# Reading the interface between a nanobody and a NUDIX hydrolase

The target was a NUDIX hydrolase from Bacillota, possibly one domain of a larger protein. All structures and outcomes here came from computation, not experiment.

Target sequence: MEHKTPKHIVAVAGYLTNEKDEVLLTKVHWRADTWELPGGQVEEGEALDQAVCREIKEETGLTVKPIGITGVYYNTSMHILAVVFKVAYVSGEIKIQSE

Starting nanobody: QVQLVESGGGLVQAGGSLRLSCAASGRTISDYNMGWFRQAQGKEREFVATISWSGRSTYYTNSVKGRFTISRDDATNTVYLQMNSLKPEDTAIYYCAAFPDVEVILVGSESLYEYWGQGTQVTVSS

The predicted pose of the binder on its target:
Amino acid sequence: MEHKTPKHIVAVAGYLTNEKDEVLLTKVHWRADTWELPGGQVEEGEALDQAVCREIKEETGLTVKPIGITGVYYNTSMHILAVVFKVAYVSGEIKIQSE
Amino acid sequence: QVQLVESGGGLVQAGGSLRLSCAASGRTISDYNMGWFRQAQGKEREFVATISWSGRSTYYTNSVKGRFTISRDDATNTVYLQMNSLKPEDTAIYYCAAFPDVEVILVGSESLYEYWGQGTQVTVSS
């Protein structure tokens, strides 16, 4: 009889503001009408703080560093653990696309 | 080209209400995200509110949350700002602005906005 370990998807999101307290947001899906904190799923073998920095770089072009966790949330129907990080700007320019 | 003209400003006592209108012309605003900014005398222009092109998402600066409501009517090509519980610090020139849909934003950033109106004065007396 084989024991099954429960499995959960781990996702991260990053909270970034500039000096004017303007908040960085990205589309959930291309052409969606909702901007949300940038983020995505943590990859196998990937540290959560590395994942949030990778997702922000991929989605916005910005390099950031993690400062700390501001929230942890769980979606019971989708089995998703979401971790929100406060991040700080390091470098890069926001790329804007109008497809 | 989108041209924006604000109206509905005026003089009102503290605690009162005003509704600002922003009439758009030249192109329909149905594909544009819309916003309101304001500038008090001697200060930099600041973000007030944004509404997405479909109207499903709205964002407000903290000082106006719960008092101001942005809305849009694409059939009349018009955007509104309902301002309730007005305070003297709300005194400013109010500007309507528009930007096309994009994937990444800094919410409240003026640099997002491609089209601007000329403004309407709101004065709140104590």
């Amino acid at each position: 009889m084989e024991h099954k370990t429960p499995k959960h998807i781990v996702a991260v999101a990053g909270y970034l503001t500039n000096e004017k307290d303007e908040v960085l947001l990205t589309k959930v899906h291309w052409r969606a009408d909702t901007w949300e904190l940038p983020g995505g799923q943590v990859e196998e073998g990937e540290a959560l703080d590395q994942a949030v920095c990778r997702e922000i770089k991929e989605e916005t072009g910005l390099t950031v560093k993690p400062i700390g966790i501001t929230g942890v949330y769980y979606n019971t129907s989708m089995h998703i653990l979401a971790v929100v990080f406060k991040v700080a700007y390091v470098s890069g320019e926001i790329k804007i696309q109008s497809e | 080209q989108v041209q924006l003209v604000e109206s509905g400003g005026g003089l009102v006592q503290a605690g009162g209400s005003l509704r600002l209108s922003c009439a758009a012309s030249g192109r329909t605003i149905s594909d544009y995200n819309m916003g309101w900014f304001r500038q008090a005398q001697g200060k930099e222009r600041e973000f007030v509110a944004t509404i997405s092109w479909s109207g499903r998402s709205t964002y407000y600066t903290n000082s106006v949350k719960g008092r101001f409501t942005i809305s849009r009517d694409d059939a009349t090509n018009t955007v509104y700002l309902q301002m309730n519980s007005l305070k003297p610090e709300d005194t400013a020139i109010y500007y309507c602005a528009a930007f096309p849909d994009v994937e990444v934003i800094l919410v409240g950033s003026e640099s997002l906005y491609e089209y601007w109106g000329q403004g309407t004065q709101v004065t709140v007396s104590s």

Numbering runs sequentially along each chain, without an antibody scheme.

The starting design laid its CDR3 loop alongside a target strand, with binder E103, I105 and V107 hydrogen bonding, backbone to backbone, to target K27, L25 and V23. CDR2 gathered around target D33, while side chains from all three CDRs touched target W35. Each design below was built on, and compared with, the best one so far: the template.

## Design 1: V102L/E103R

V102L/E103R improved predicted affinity. In CDR3, leucine kept valine's contact with target I96 but lost its backbone hydrogen bond to W35. Arginine gave up glutamate's packing on target W30, held the backbone bond to K27 and added one to Q97. A positive charge may suit this acidic target, though neither change was tested alone. Both entered the template.

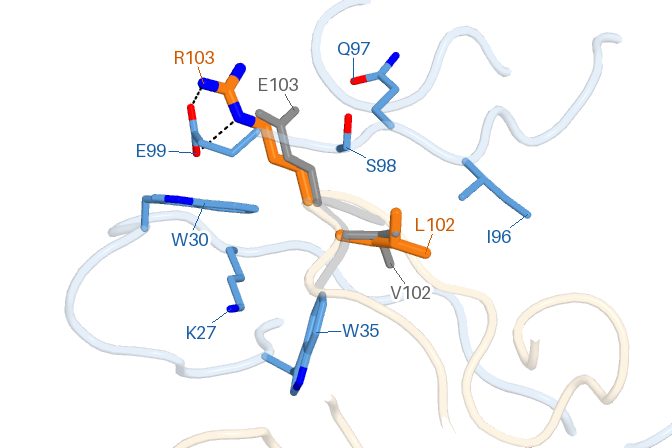
V102L and E103R near target K27, W30, I96 and Q97, with old side chains gray, new ones orange and target residues blue. The close-ups each come from a single predicted structure, whose polar contacts are dashed; the text follows the consensus of the predictions, so the two can differ.

## Design 2: D101N/V107P

On this prediction, D101N/V107P made binding far weaker. No reliable pose emerged. Binder D101 had formed a salt bridge with target K27, and V107 had paired with the backbone of target V23. Asparagine lacks the charge for the first, and proline lacks the amide hydrogen that strand pairing uses.

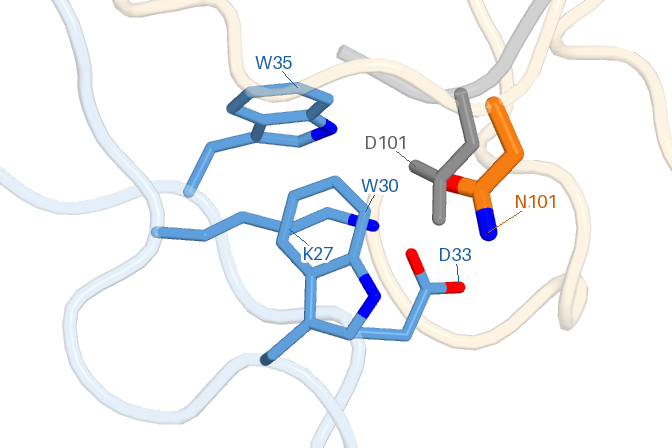
D101N overlaid on the template's pose, near target K27 and D33.

## Design 3: S54R

S54R looked neutral for modelled binding. At this CDR2 position, arginine lost serine's side-chain hydrogen bond to target D33 but kept the backbone one. Binder S52 and G55 added bonds to D33, perhaps compensating. The template stayed as it was.

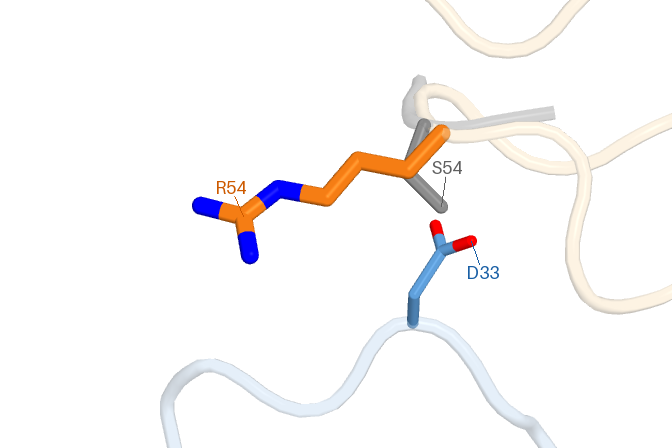
S54R beside target D33.

## Design 4: D101N/L106T

Introducing D101N/L106T gave looser predicted binding. Asparagine reduced the salt bridge with target K27 to a hydrogen bond. Binder L106 had covered target E22, V23, L24 and I94, whereas the smaller, more polar threonine reached only L24. Either loss could have mattered. A pose survived with N101 here, which points toward proline as the bigger problem in design 2.

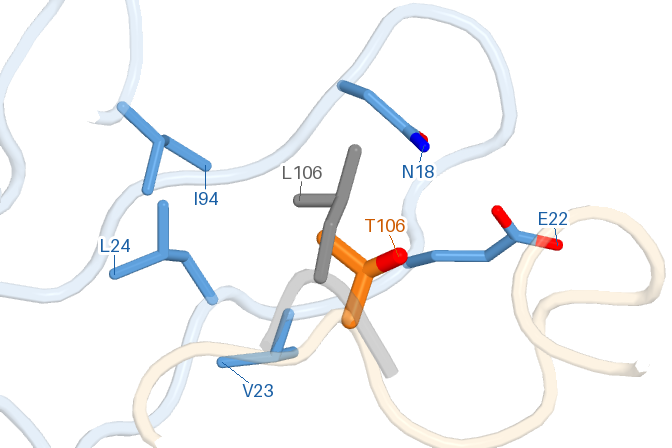
L106T near target E22, V23, L24 and I94.

## Design 5: S54G

The S54G variant's estimated affinity was close to the template's. Glycine kept only the backbone bond to target D33, while binder S52, G55 and R56 made new bonds to that residue. Together with S54R, this suggested that serine's hydroxyl was dispensable. The change was not kept.

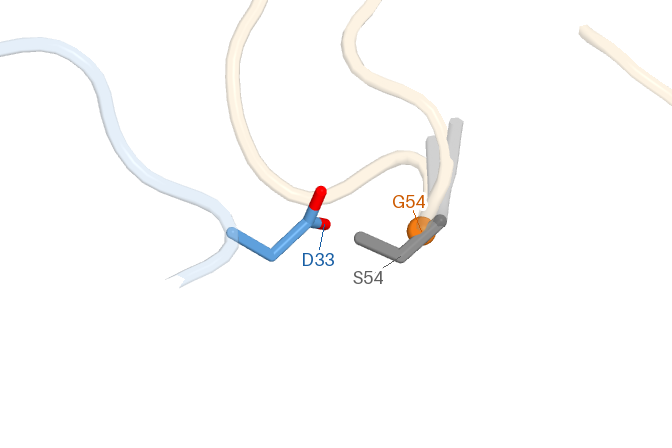
S54G next to target D33.

## Design 6: L106F

Following L106F, the nanobody was expected to bind more tightly. Phenylalanine retained leucine's contacts with target E22, L24 and I94 and traded V23 for N18, while binder V104 gained packing on L24. The broad ring probably covered this partly hydrophobic patch better. F106 joined the template.

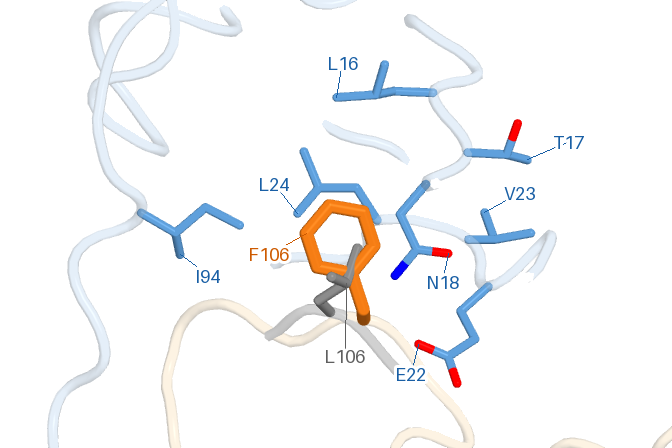
L106F among target N18, E22, V23, L24 and I94.

## Design 7: G55K/S57K/Y59D

With G55K/S57K/Y59D, predicted affinity fell sharply. The complex could not be modelled with confidence. In the template's CDR2, S57 had hydrogen bonded to the backbone of target D33 and W35 and packed on W35, while G55 and Y59 only grazed the target. Long lysines may have crowded the loop, or aspartate may have sat poorly near target V23 and L25.

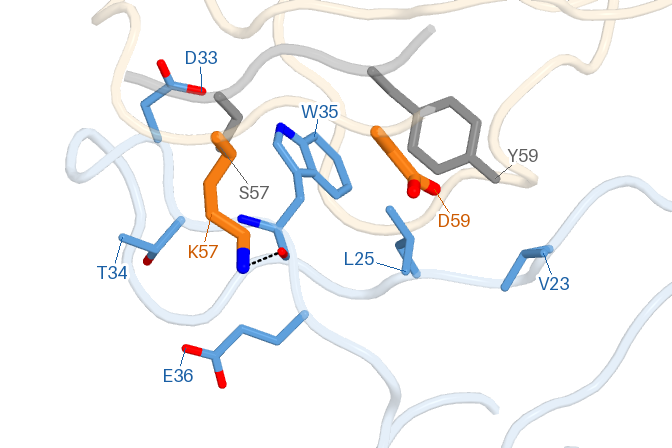
S57K and Y59D near target V23, L25, D33 and W35.

## Design 8: S57A/V107L/S111K

The prediction for S57A/V107L/S111K was stronger binding. Alanine gave up serine's hydrogen bonds and rested on target T34, while binder Y59 and L102 gained hydrogen bonds to W35. L107 kept the backbone pairing with target V23 and the packing on L25, but no longer packed on V23. Position 111 made no lasting contact before or after. The gain may have come from a better fit around W35, but no single change can be credited. All three were carried forward.

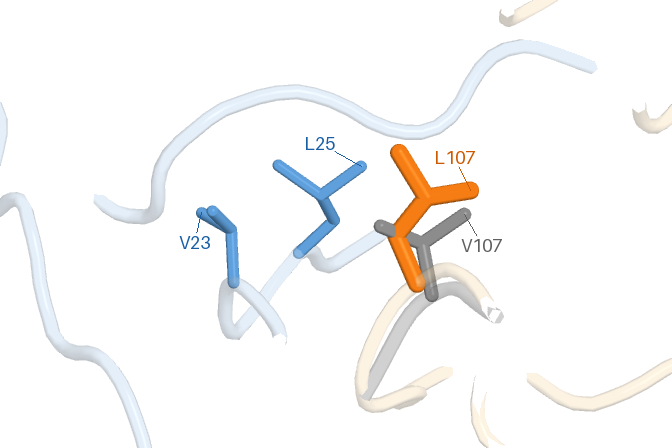
V107L beside target V23 and L25.

## Design 9: V104I/L107F/S109A

V104I/L107F/S109A seemed to hurt modelled binding badly. Isoleucine kept valine's contacts with target T60 and I94 and exchanged L24 for T26 and Q97. F107 made the same contacts as leucine, and position 109 still just brushed target E22. Binder W53 and S54 lost hydrogen bonds to D33, though R56 gained a salt bridge there. These shifts do not readily explain so large a drop.

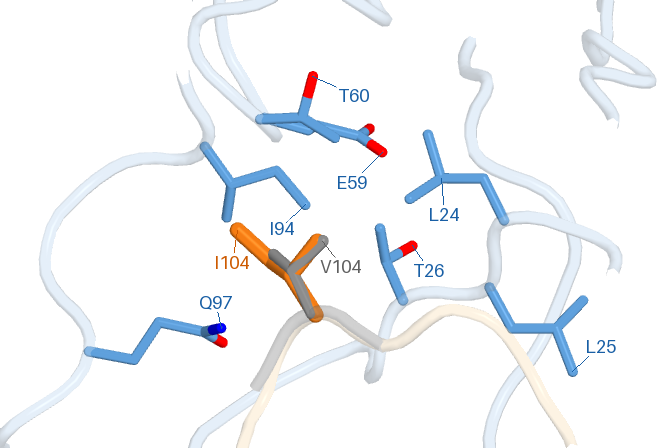
V104I among target L24, T26, T60, I94 and Q97.

## Design 10: I105L

Introducing I105L loosened predicted binding considerably. Leucine still paired with the backbone of target L25 and packed on W35, but binder F99 lost its own contact with W35. Isoleucine branches closer to the backbone, a shape that favors strands and may have let both side chains fit against the tryptophan.

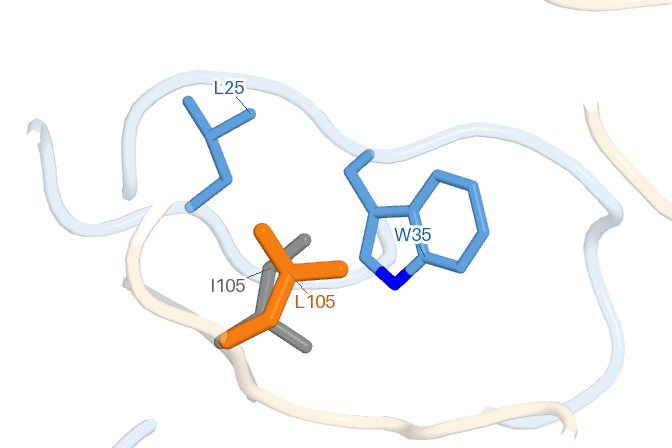
I105L with target L25 and W35.

## Design 11: L102V

The L102V variant's estimated affinity roughly matched the template's. Valine kept the backbone bond to target W35 and the packing on Q97, and added I96. Leucine stayed, but the tie hinted that E103R had mattered more in design 1, although the surrounding sequence had since changed.

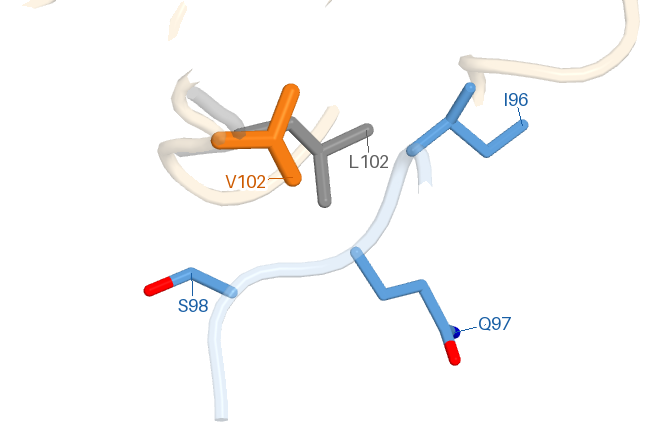
L102V near target I96 and Q97.

## Design 12: F99R/L102S/L107V

After F99R/L102S/L107V, the nanobody was expected to bind far less tightly. Its placement became uncertain. Binder F99 had packed on target W35, L102 on Q97 and L107 on L25. Valine at 107 had served in earlier templates, so the likelier cause was putting charged or polar groups in place of the other two hydrophobic side chains.

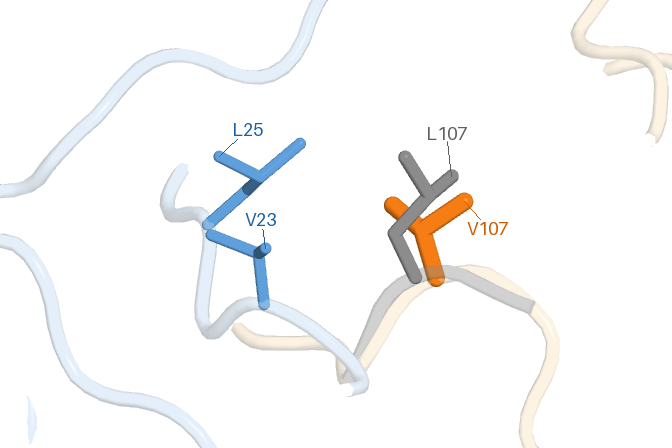
L107V next to target V23 and L25.

## Design 13: S52G/R56E/D101L

S52G/R56E/D101L greatly worsened predicted affinity. There was no dependable pose to inspect. The changes removed the hydroxyl of binder S52, which had bonded to target D33, and the charge of D101, which had paired with K27. R56 had only skimmed the target, but glutamate there could repel D33. Any of these might have contributed.

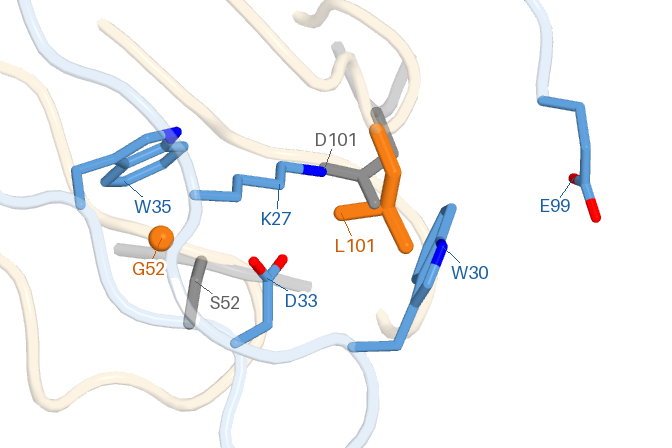
S52G and D101L near target K27, D33 and W35.

## Design 14: S54P/Y59V/V104H

By this prediction, S54P/Y59V/V104H made binding much weaker. The model found no convincing arrangement. Proline cannot donate a backbone hydrogen bond, and every earlier residue at 54 had used its backbone to bond to target D33. Valine lacks the reach and hydroxyl with which Y59 met target L25 and W35. Histidine brought a polar ring to V104's spot against target L24, T60 and I94. The effects could not be separated.

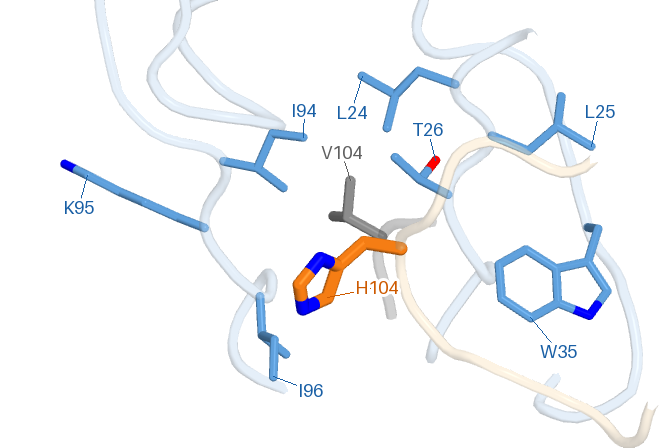
V104H near target L24, T26 and I94.

## Design 15: F99I/S109H

F99I/S109H appeared very damaging to modelled binding. The nanobody had no trustworthy position on the target. Isoleucine removed the aromatic ring that had lain against target W35, and histidine added bulk where S109 had lightly touched E22. Losing the ring would fit designs 10 and 12, but both changes at 109 also came in much poorer designs.

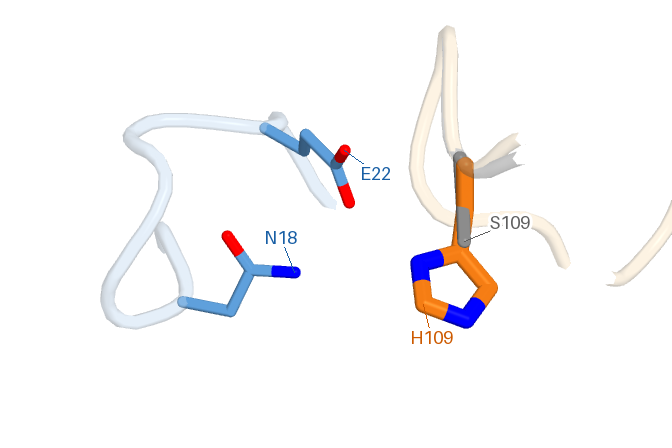
S109H near target N18 and E22.

## Design 16: F106Q

Introducing F106Q gave far looser predicted binding. The pose was too uncertain to read. Phenylalanine had covered target N18, E22, L24 and I94, and polar glutamine was probably a poor partner for the last two. That agrees with leucine ranking below phenylalanine and with the decline of the threonine design.

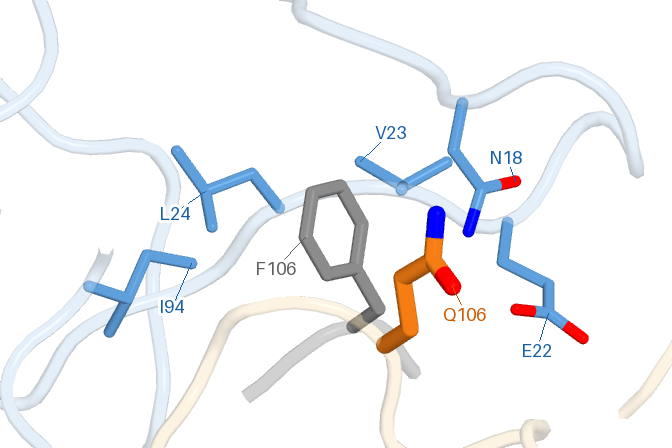
F106Q overlaid on the template's pose, near target N18, E22, L24 and I94.

## Design 17: S52R

The S52R variant's estimated affinity was far below the template's. No credible complex was obtained. Serine had hydrogen bonded to target D33, and although arginine offers a complementary charge, it was probably too large for this spot.

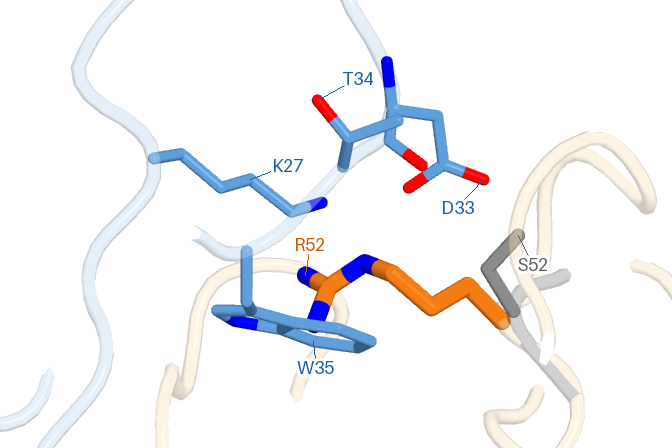
S52R overlaid on the template's pose, near target D33, T34 and W35.

## What this target wants

The best overall was design 8, carrying S57A/V102L/E103R/F106L reversed to F106, V107L and S111K, or in full, S57A/V102L/E103R/L106F/V107L/S111K. It had a confidently modelled interface and far better predicted binding than the start.

Final nanobody: QVQLVESGGGLVQAGGSLRLSCAASGRTISDYNMGWFRQAQGKEREFVATISWSGRATYYTNSVKGRFTISRDDATNTVYLQMNSLKPEDTAIYYCAAFPDLRVIFLGSEKLYEYWGQGTQVTVSS

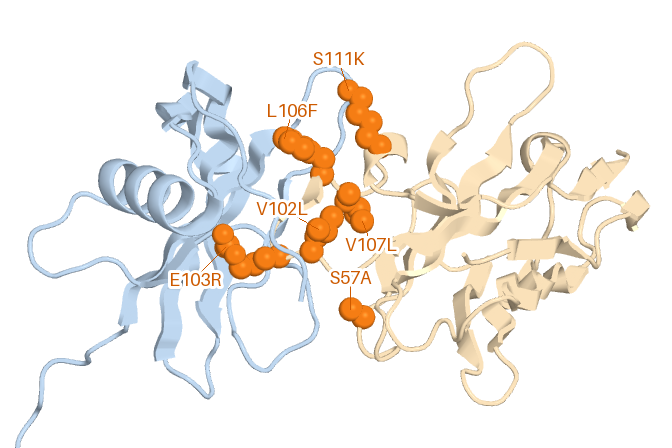
The final complex, with the target pale blue, the binder pale orange and side chains that differ from the start as orange spheres.

The predictions favor a CDR3 that pairs, through the backbone of 103, 105 and 107, with target K27, L25 and V23. Along it, they most clearly favor isoleucine at 105 and a large hydrophobic ring at 106, over target L24 and I94. The best design also had valine at 104, leucine at 107, aspartate at 101 facing target K27, and arginine at 103 bonding to target T26 and the backbone of E59.

Around target W35, the predictions favor keeping binder F99 and Y59, though neither was changed alone. Target D33 appears to want a small hydrogen-bonding side chain at 52. There was more freedom at 54, which accepted glycine or arginine, and at 102, where valine matched leucine.

The clearest things to avoid are leucine at 105, a polar side chain at 106 and a bulky one at 52. Evidence from combined changes also argues against proline where the backbone bonds to the target, and against removing the charge at 101.